The target is a cupin 2 conserved barrel domain protein from Natrialbaceae. Its site combines a pocket of aromatic side chains and histidines, acidic loops, and a partly hydrophobic helix near the chain's end.

Target: MSDPLIRRRDEIEYETVDAADGLEKGVLVSDDHGAPHFAIRRFVLEPGAEVPKHTNDVEHEQYVLEGEYTVGIGNEEYAVEAGDSLLIPAGTVHWYRNEGDDPGAFICAVPNGDDEIELLE

Starting minibinder: QDYERMSLAEMRREARRQDRVLREKGEGFKEFLRAALIFAERARAMRAEAERAGREEELREAEEFLAELRYYAEVLRAAQKRMRDQAPV

Co-folded model of the target and the binder:
């Protein structure tokens, strides 16, 4: 049973993501904080940011907080802006590019993963 | 690999090999999880049969392997977390 938790805005430590250019990541609440099913993260795409093509084994649900930028999902490109929501299915190639002069930012929810490991116990 | 036909000794050796690959190279997560799940099911069946038959040495060996598999669960959880946390987004 997890305890209630409030993490204040100034407690979130952002770090640069090495695999990308101009991407910063803040973990808001995750399994490190007792969340049992998924994590909520906030990302910042600095002006000129590029996140290269990649996949994840789990899906991503996202909500755009500010700015506007381009997201590649599969073989399509999408312009997104503050207020937009998107789903990137598990295993789908995706990438990001912020060609504007202002930062972009989004919330990303991601499941903790497959619970089959529990069956080994 | 034919995990369903391995002896207990073969299963222990294979699990150790895959554990090493995962820890040292960061590779093979899906295959190790698949192998471990099969090994756990088989080890539990071996434990149950050894217990019914009163075969103490076989029971002890199956229980030891099940304990090893619980340790591998920790390794797999750590790998899964690293894979999730290190993805760009």
């Amino acid at each position: 049973m997890s305890d209630p938790l409030i993490r204040r805005r100034d407690e979130i430590e952002y770090e640069t993501v090495d695999a990308a250019d101009g991407l910063e990541k803040g973990v808001l609440v995750s399994d490190d904080h007792g969340a049992p099913h998924f994590a909520i993260r906030r990302f910042v795409l600095e002006p000129g940011a590029e996140v290269p093509k990649h996949t994840n084994d789990v899906e991503h649900e996202q909500y755009v907080l500010e700015g506007e930028y381009t997201v590649g999902i599969g073989n399509e490109e999408y312009a997104v802006e503050a207020g937009d929501s998107l789903l990137i299915p598990a295993g789908t190639v995706h990438w990001y590019r912020n060609e504007g002069d202002d930062p972009g930012a989004f919330i990303c929810a991601v499941p903790n993963g497959d619970d089959e490991i529990e069956l080994l116990e | 690999q034919d995990y369903e036909r391995m002896s207990l000794a073969e299963m222990r050796r294979e699990a150790r090999r895959q554990d090493r690959v995962l820890r040292e190279k960061g590779e093979g997560f899906k295959e190790f999880l698949r192998a471990a799940l099969i090994f756990a099911e088989r080890a539990r069946a071996m434990r149950a049969e050894a217990e019914r038959a009163g075969r103490e040495e076989e029971l002890r060996e199956a229980e030891e392997f099940l304990a090893e598999l619980r340790y591998y669960a920790e390794v797999l959880r750590a790998a899964q977390k690293r894979m999730r946390d290190q993805a760009p987004v």

Structures and binding changes alike are computed predictions, not laboratory measurements. Changed residues belong to the binder, and the partners they touch belong to the target. Each variant is made from and compared with the baseline, the best design so far; only improvements carry forward.

Q: Ala36 touches Leu120; Pro88 touches Ala19 and His54. Is binding preserved with tyrosine in place of Ala36 and threonine in place of Pro88?

A: No, predicted binding falls sharply. The variant cannot be placed reliably, so contacts offer no explanation.

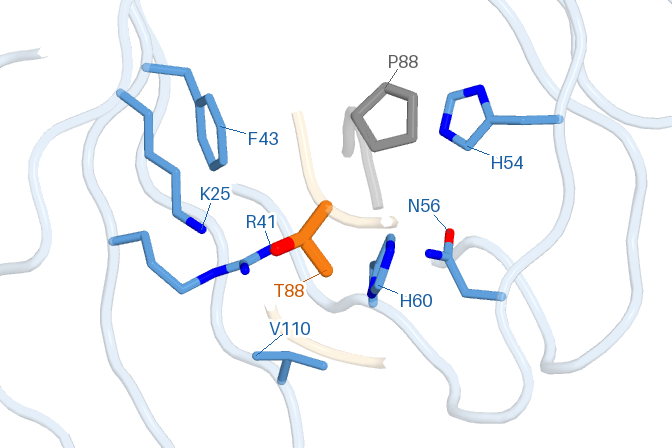
Threonine in place of Pro88, overlaid on the earlier pose near His54 (old side chain gray, new orange, target blue). In every panel, a dashed line is a polar contact in that particular model; the discussion ignores those that don't recur across predictions.

Q: Leu76 and Arg77 touch Ile117, and Arg77 pairs with Glu121. Would phenylalanine in place of Leu76 and leucine in place of Arg77 loosen the hold?

A: Yes, the predicted hold loosens. The pose is uncertain, though removing a positive charge beside acidic residues may contribute.

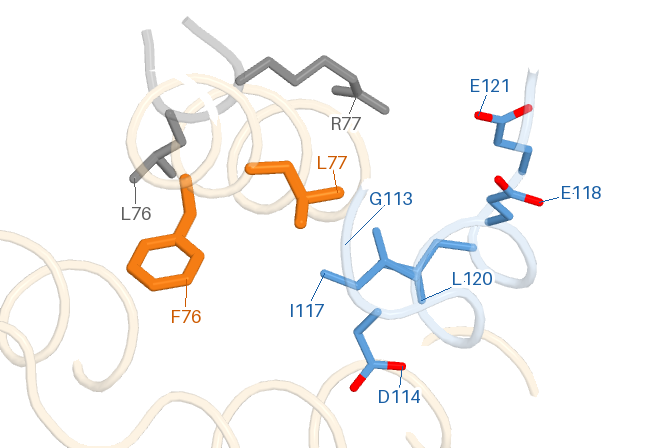
Phenylalanine at 76 and leucine at 77, near Ile117 and Glu121.

Q: Glu61 has no steady partner; Gln80 touches Gly113 and hydrogen-bonds to Asp114's backbone. Do leucine in place of Glu61 and asparagine in place of Gln80 help or hurt?

A: They improve predicted binding and join the baseline. Leu61 has no steady partner either. Asn80 bonds to Asn112's backbone, perhaps suiting a shorter amide, while binder Lys30 and Arg77 gain salt bridges to Asp57 and Asp114.

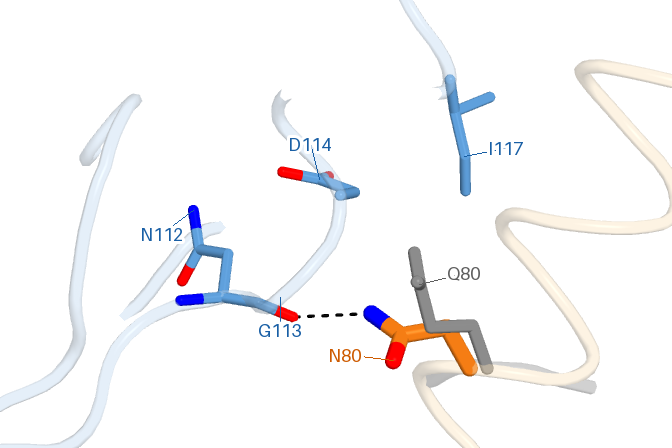
Asparagine in place of Gln80, near Asn112 and Asp114.

Q: Leu37 touches Glu116, Leu119 and Leu120; Arg84 pairs with Asp31 and bonds to Asn112's backbone. Is binding preserved with valine in place of Leu37 and asparagine in place of Arg84?

A: No, predicted binding is reduced. Val37 reaches only Leu119, and Asn84 keeps the backbone bond without the salt bridge. Lost reach and charge may both matter.

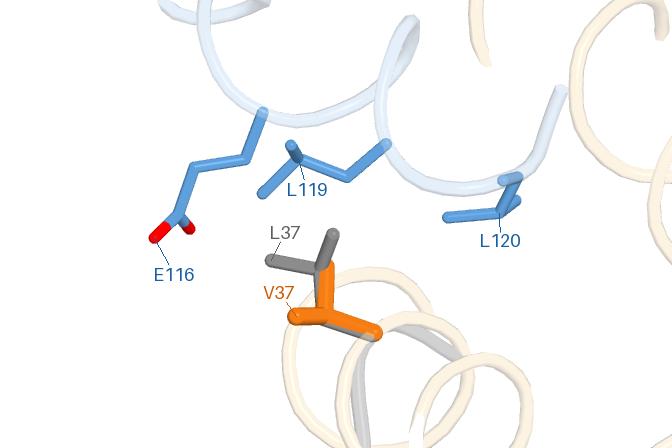
Valine in place of Leu37 near Leu119, with the old binder overlaid on the new pose.

Q: Lys30 pairs with Asp57, which Met83 only grazes. Would arginine in place of Lys30 and tyrosine in place of Met83 loosen the hold?

A: Yes, the modelled hold loosens. Arg30 keeps the pairing and Tyr83 finds no steady partner. The cost may be indirect, since binder Arg77 loses its bridge to Asp114.

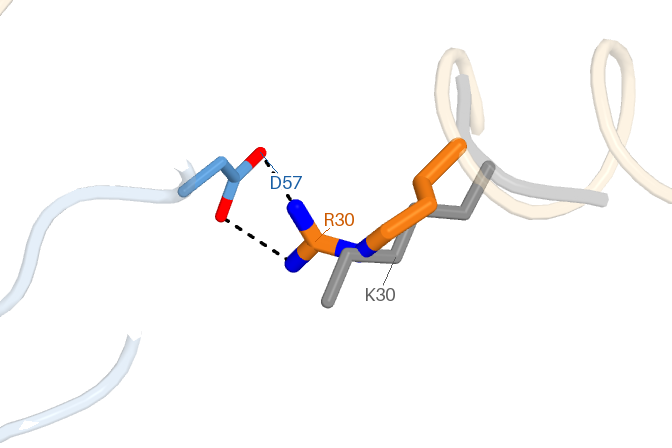
Arginine in place of Lys30, near Asp57.

Q: Ala15 has no steady partner; Val89 sits in the pocket against Phe43, His54, Tyr96 and Phe106. Are serine in place of Ala15 and threonine in place of Val89 an improvement or a liability?

A: They improve predicted binding and enter the baseline. Ser15 remains unengaged. Thr89 gives up Phe106 but hydrogen-bonds to His54 and His94, suggesting that its hydroxyl suits the pocket's polar side.

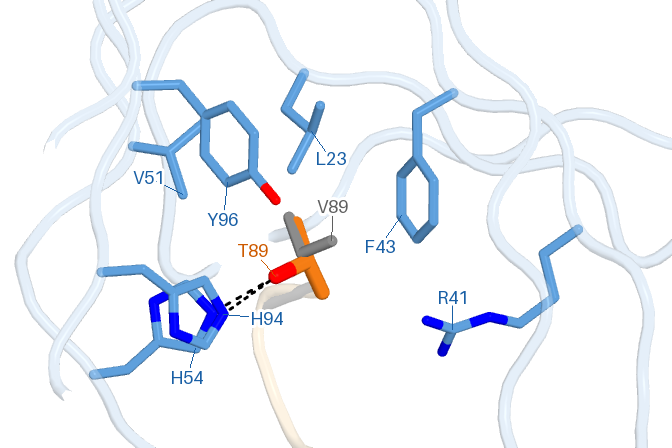
Threonine in place of Val89, near His54 and His94.

Q: Arg77 pairs with Asp114 and Glu121; Pro88 touches Ala19 and His54. Is binding preserved with histidine in place of Arg77 and asparagine in place of Pro88?

A: No, computed binding weakens. Histidine, usually neutral, touches both acids without salt bridges, a plausible cost. Asn88 shifts to Val17, Lys25 and Arg41.

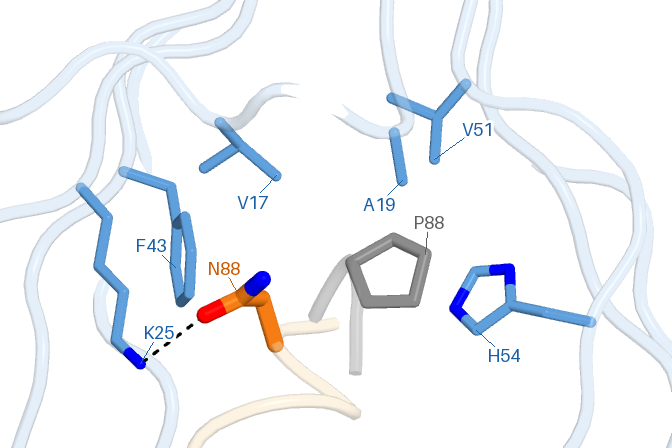
Asparagine in place of Pro88, near Val17 and Lys25.

Q: Asn80 and Arg84 bond to Asn112's backbone, and Arg84 pairs with Asp31. Would threonine in place of Asn80 and tyrosine in place of Arg84 loosen the hold?

A: Yes, it is predicted to loosen. Thr80 merely brushes the target, and Tyr84 rests on Val110, apparently a poor trade for the polar bonds.

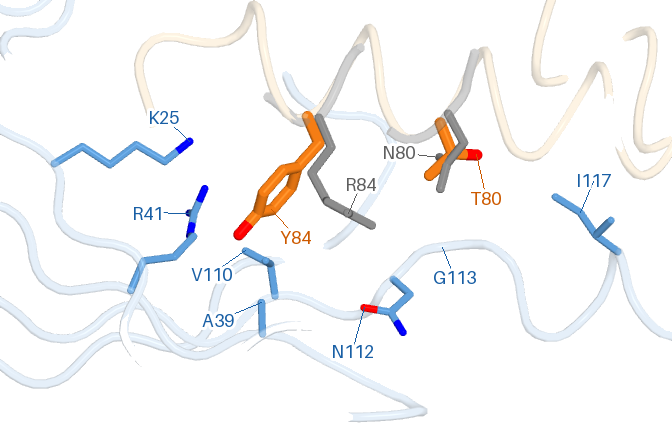
Threonine at 80 and tyrosine at 84, near Val110 and Asn112.

Q: Glu56 has no steady partner; Arg70 touches Glu121. Do histidine in place of Glu56 and lysine in place of Arg70 help or hurt?

A: Neither; predicted binding is about the same, so the baseline stays. His56 is unengaged, and lysine, also long and positive, keeps the Glu121 contact.

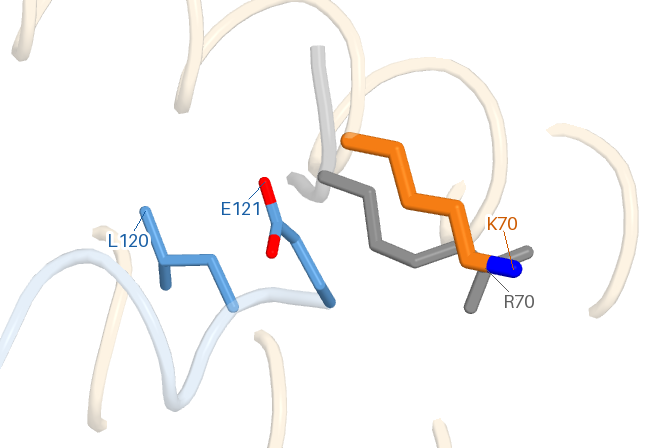
Lysine in place of Arg70, near Glu121.

Q: Asn80 bonds to Asn112's backbone; Pro88 touches Ala19 and His54. Is binding preserved with glutamine in place of Asn80 and leucine in place of Pro88?

A: No, predicted binding is reduced. Leu88 additionally reaches Pro52, but Gln80 bonds to Asp114's backbone instead, and binder Arg77 loses its bridge there. The longer amide may fit this loop less well.

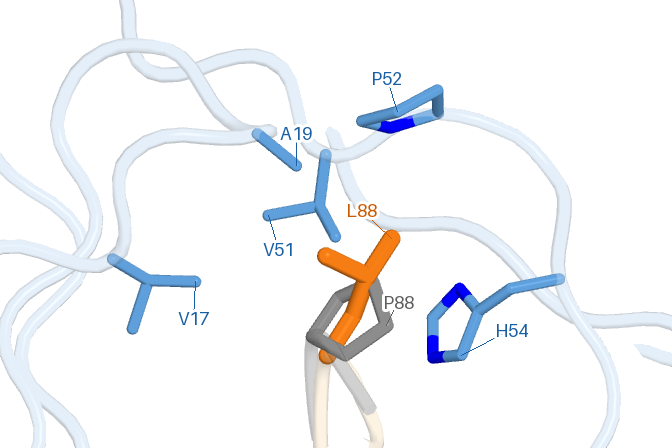
Leucine in place of Pro88, near Ala19 and Pro52.

Q: Ala36 touches Leu120; Arg70 touches Glu121. Would leucine in place of Ala36 and asparagine in place of Arg70 loosen the hold?

A: No, the predicted hold is essentially unchanged, and the baseline stays. Leu36 still meets Leu120 while Asn70 hardly reaches Glu121, suggesting some latitude at both positions.

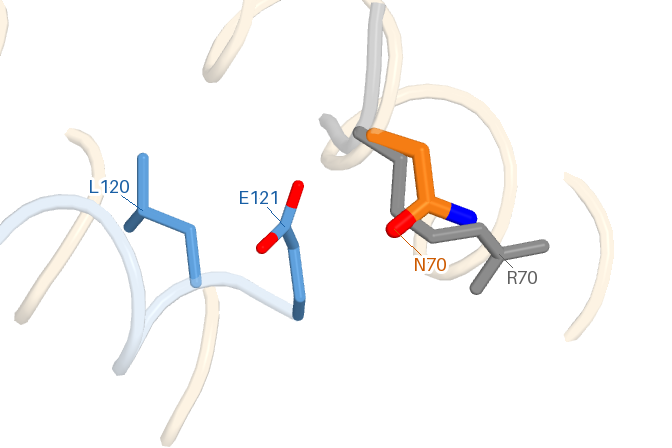
Asparagine in place of Arg70, near Leu120 and Glu121.

Q: Pro88 touches Ala19 and His54; Thr89 touches Phe43 and Tyr96 and bonds to the pocket's histidines. Are leucine in place of Pro88 and proline in place of Thr89 an improvement or a liability?

A: They improve predicted binding and join the baseline. Leu88 adds Val51 and Pro52, while Pro89 adds Leu23 and Phe106 and hydrogen-bonds through its backbone. Broader hydrophobic packing probably outweighs the lost hydroxyl.

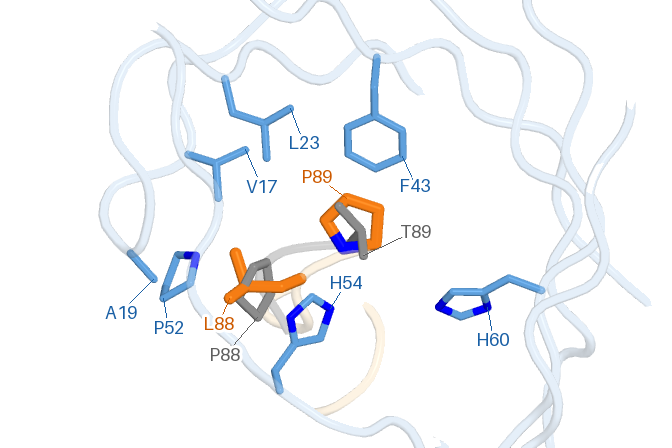
Leucine at 88 and proline at 89, near Leu23, Phe43 and Pro52.

Q: Leu88 spans Ala19, Val51, Pro52 and His54; Pro89 meets Leu23, Phe43, Tyr96 and Phe106. Is binding preserved with serine in place of Leu88 and threonine in place of Pro89?

A: No, predicted binding drops steeply. Ser88 only hydrogen-bonds to His54, and Thr89 misses Leu23 and Phe106. Polar bonds seem unable to replace that packing.

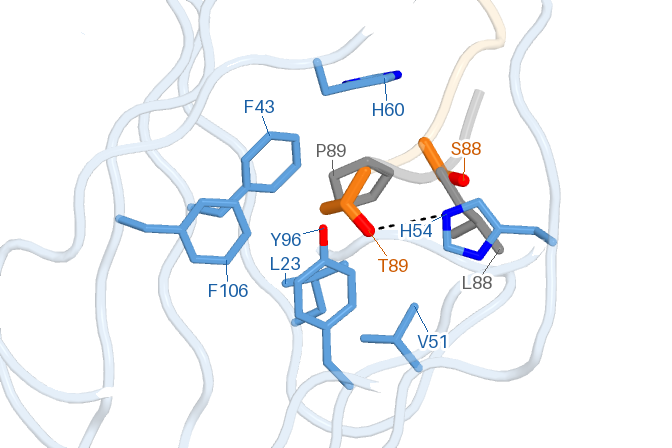
Serine at 88 and threonine at 89, near His54 and Tyr96.

Q: Asn80 bonds to Asn112's backbone; Lys81 pairs with Asp31 and Asp32. Would threonine in place of Asn80 and histidine in place of Lys81 loosen the hold?

A: Yes, the modelled hold loosens greatly. Thr80 loses the backbone bond, and His81 hydrogen-bonds to Asp31 without either salt bridge, probably undermining attachment to both loops.

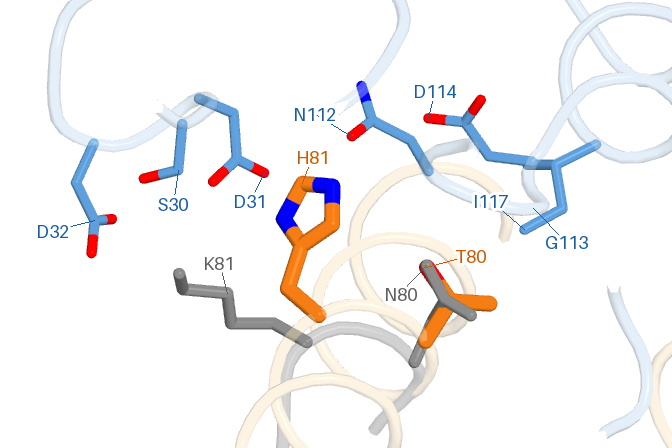
Threonine at 80 and histidine at 81, near Asp31 and Asn112.

Q: Lys30 pairs with Asp57; Leu33 lies against Glu116 and Ile117. Do threonine in place of Lys30 and valine in place of Leu33 help or hurt?

A: They are a large predicted liability. Thr30 loses Asp57 and Val33 only skims the target helix; both appear too short.

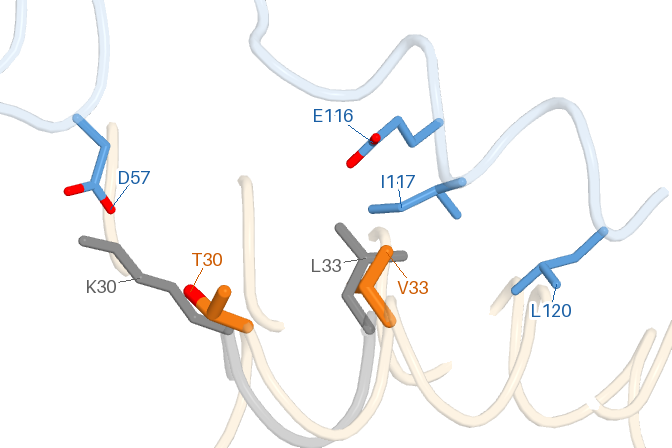
Threonine at 30 and valine at 33, near Asp57 and Ile117.

Q: Phe29 touches Ile117; Asp85's backbone bonds to Lys25. Is binding preserved with valine in place of Phe29 and lysine in place of Asp85?

A: No, computed binding is reduced. Lys85 keeps that bond and adds a salt bridge to Asp32, but Val29 loses Ile117, which may matter more.

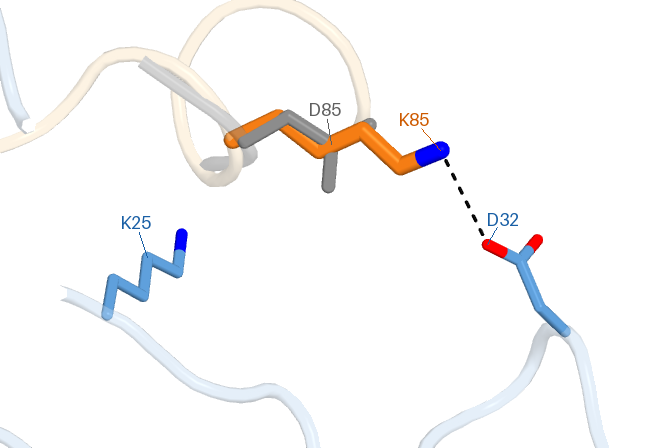
Lysine in place of Asp85, near Lys25 and Asp32.

Q: Lys30 pairs with Asp57, and Lys81 with Asp31 and Asp32. Would leucine in place of Lys30 and alanine in place of Lys81 loosen the hold?

A: Yes, the predicted hold loosens. Leu30 still touches Asp57, while Ala81 has no steady partner. The missing salt bridges are the likely cause.

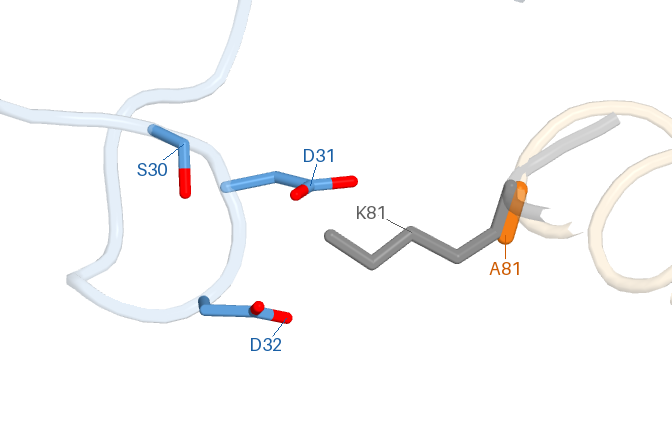
Alanine in place of Lys81, near Asp31 and Asp32.

Q: Lys30 pairs with Asp57; Pro89 nestles against Leu23 and the pocket's aromatics. Are arginine in place of Lys30 and alanine in place of Pro89 an improvement or a liability?

A: They are a major predicted liability. Arg30 keeps its salt bridge, but Ala89 loses Leu23 and Phe106. An underfilled pocket is plausible, though arginine may share the blame.

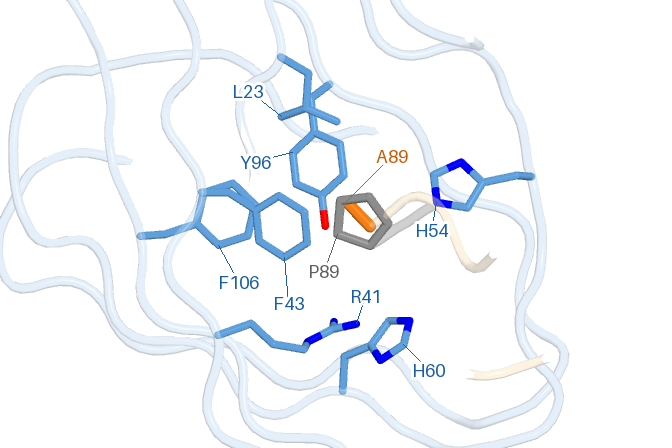
Alanine in place of Pro89, near Leu23 and Phe106.

The best design, predicted to bind far better than the start, carries Ser15, Leu61, Asn80, Leu88 and Pro89.

Final sequence: QDYERMSLAEMRRESRRQDRVLREKGEGFKEFLRAALIFAERARAMRAEAERAGREEELRLAEEFLAELRYYAEVLRAANKRMRDQALP

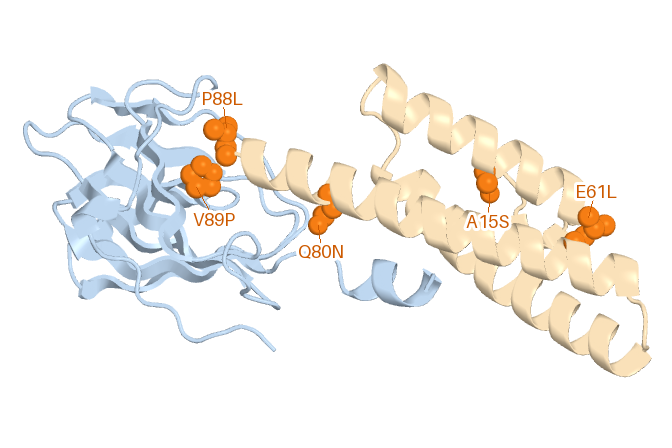
The final complex, with target pale blue, binder pale orange and changed side chains as orange spheres.

The predictions favor a binder tail that fills the pocket, with leucine at 88 and proline at 89. They also favor large hydrophobic side chains at binder positions 29, 33 and 37, against the target helix bearing Ile117, Leu119 and Leu120. Positive charges at binder positions 30, 77, 81 and 84 suit the acidic loops, and asparagine at 80 suits the backbone of target Asn112. Binder position 70 appears tolerant.

Because changes came in pairs, these individual preferences are inferences. Together they argue against shortening the hydrophobic side chains, neutralizing the salt bridges, or putting small residues in the pocket.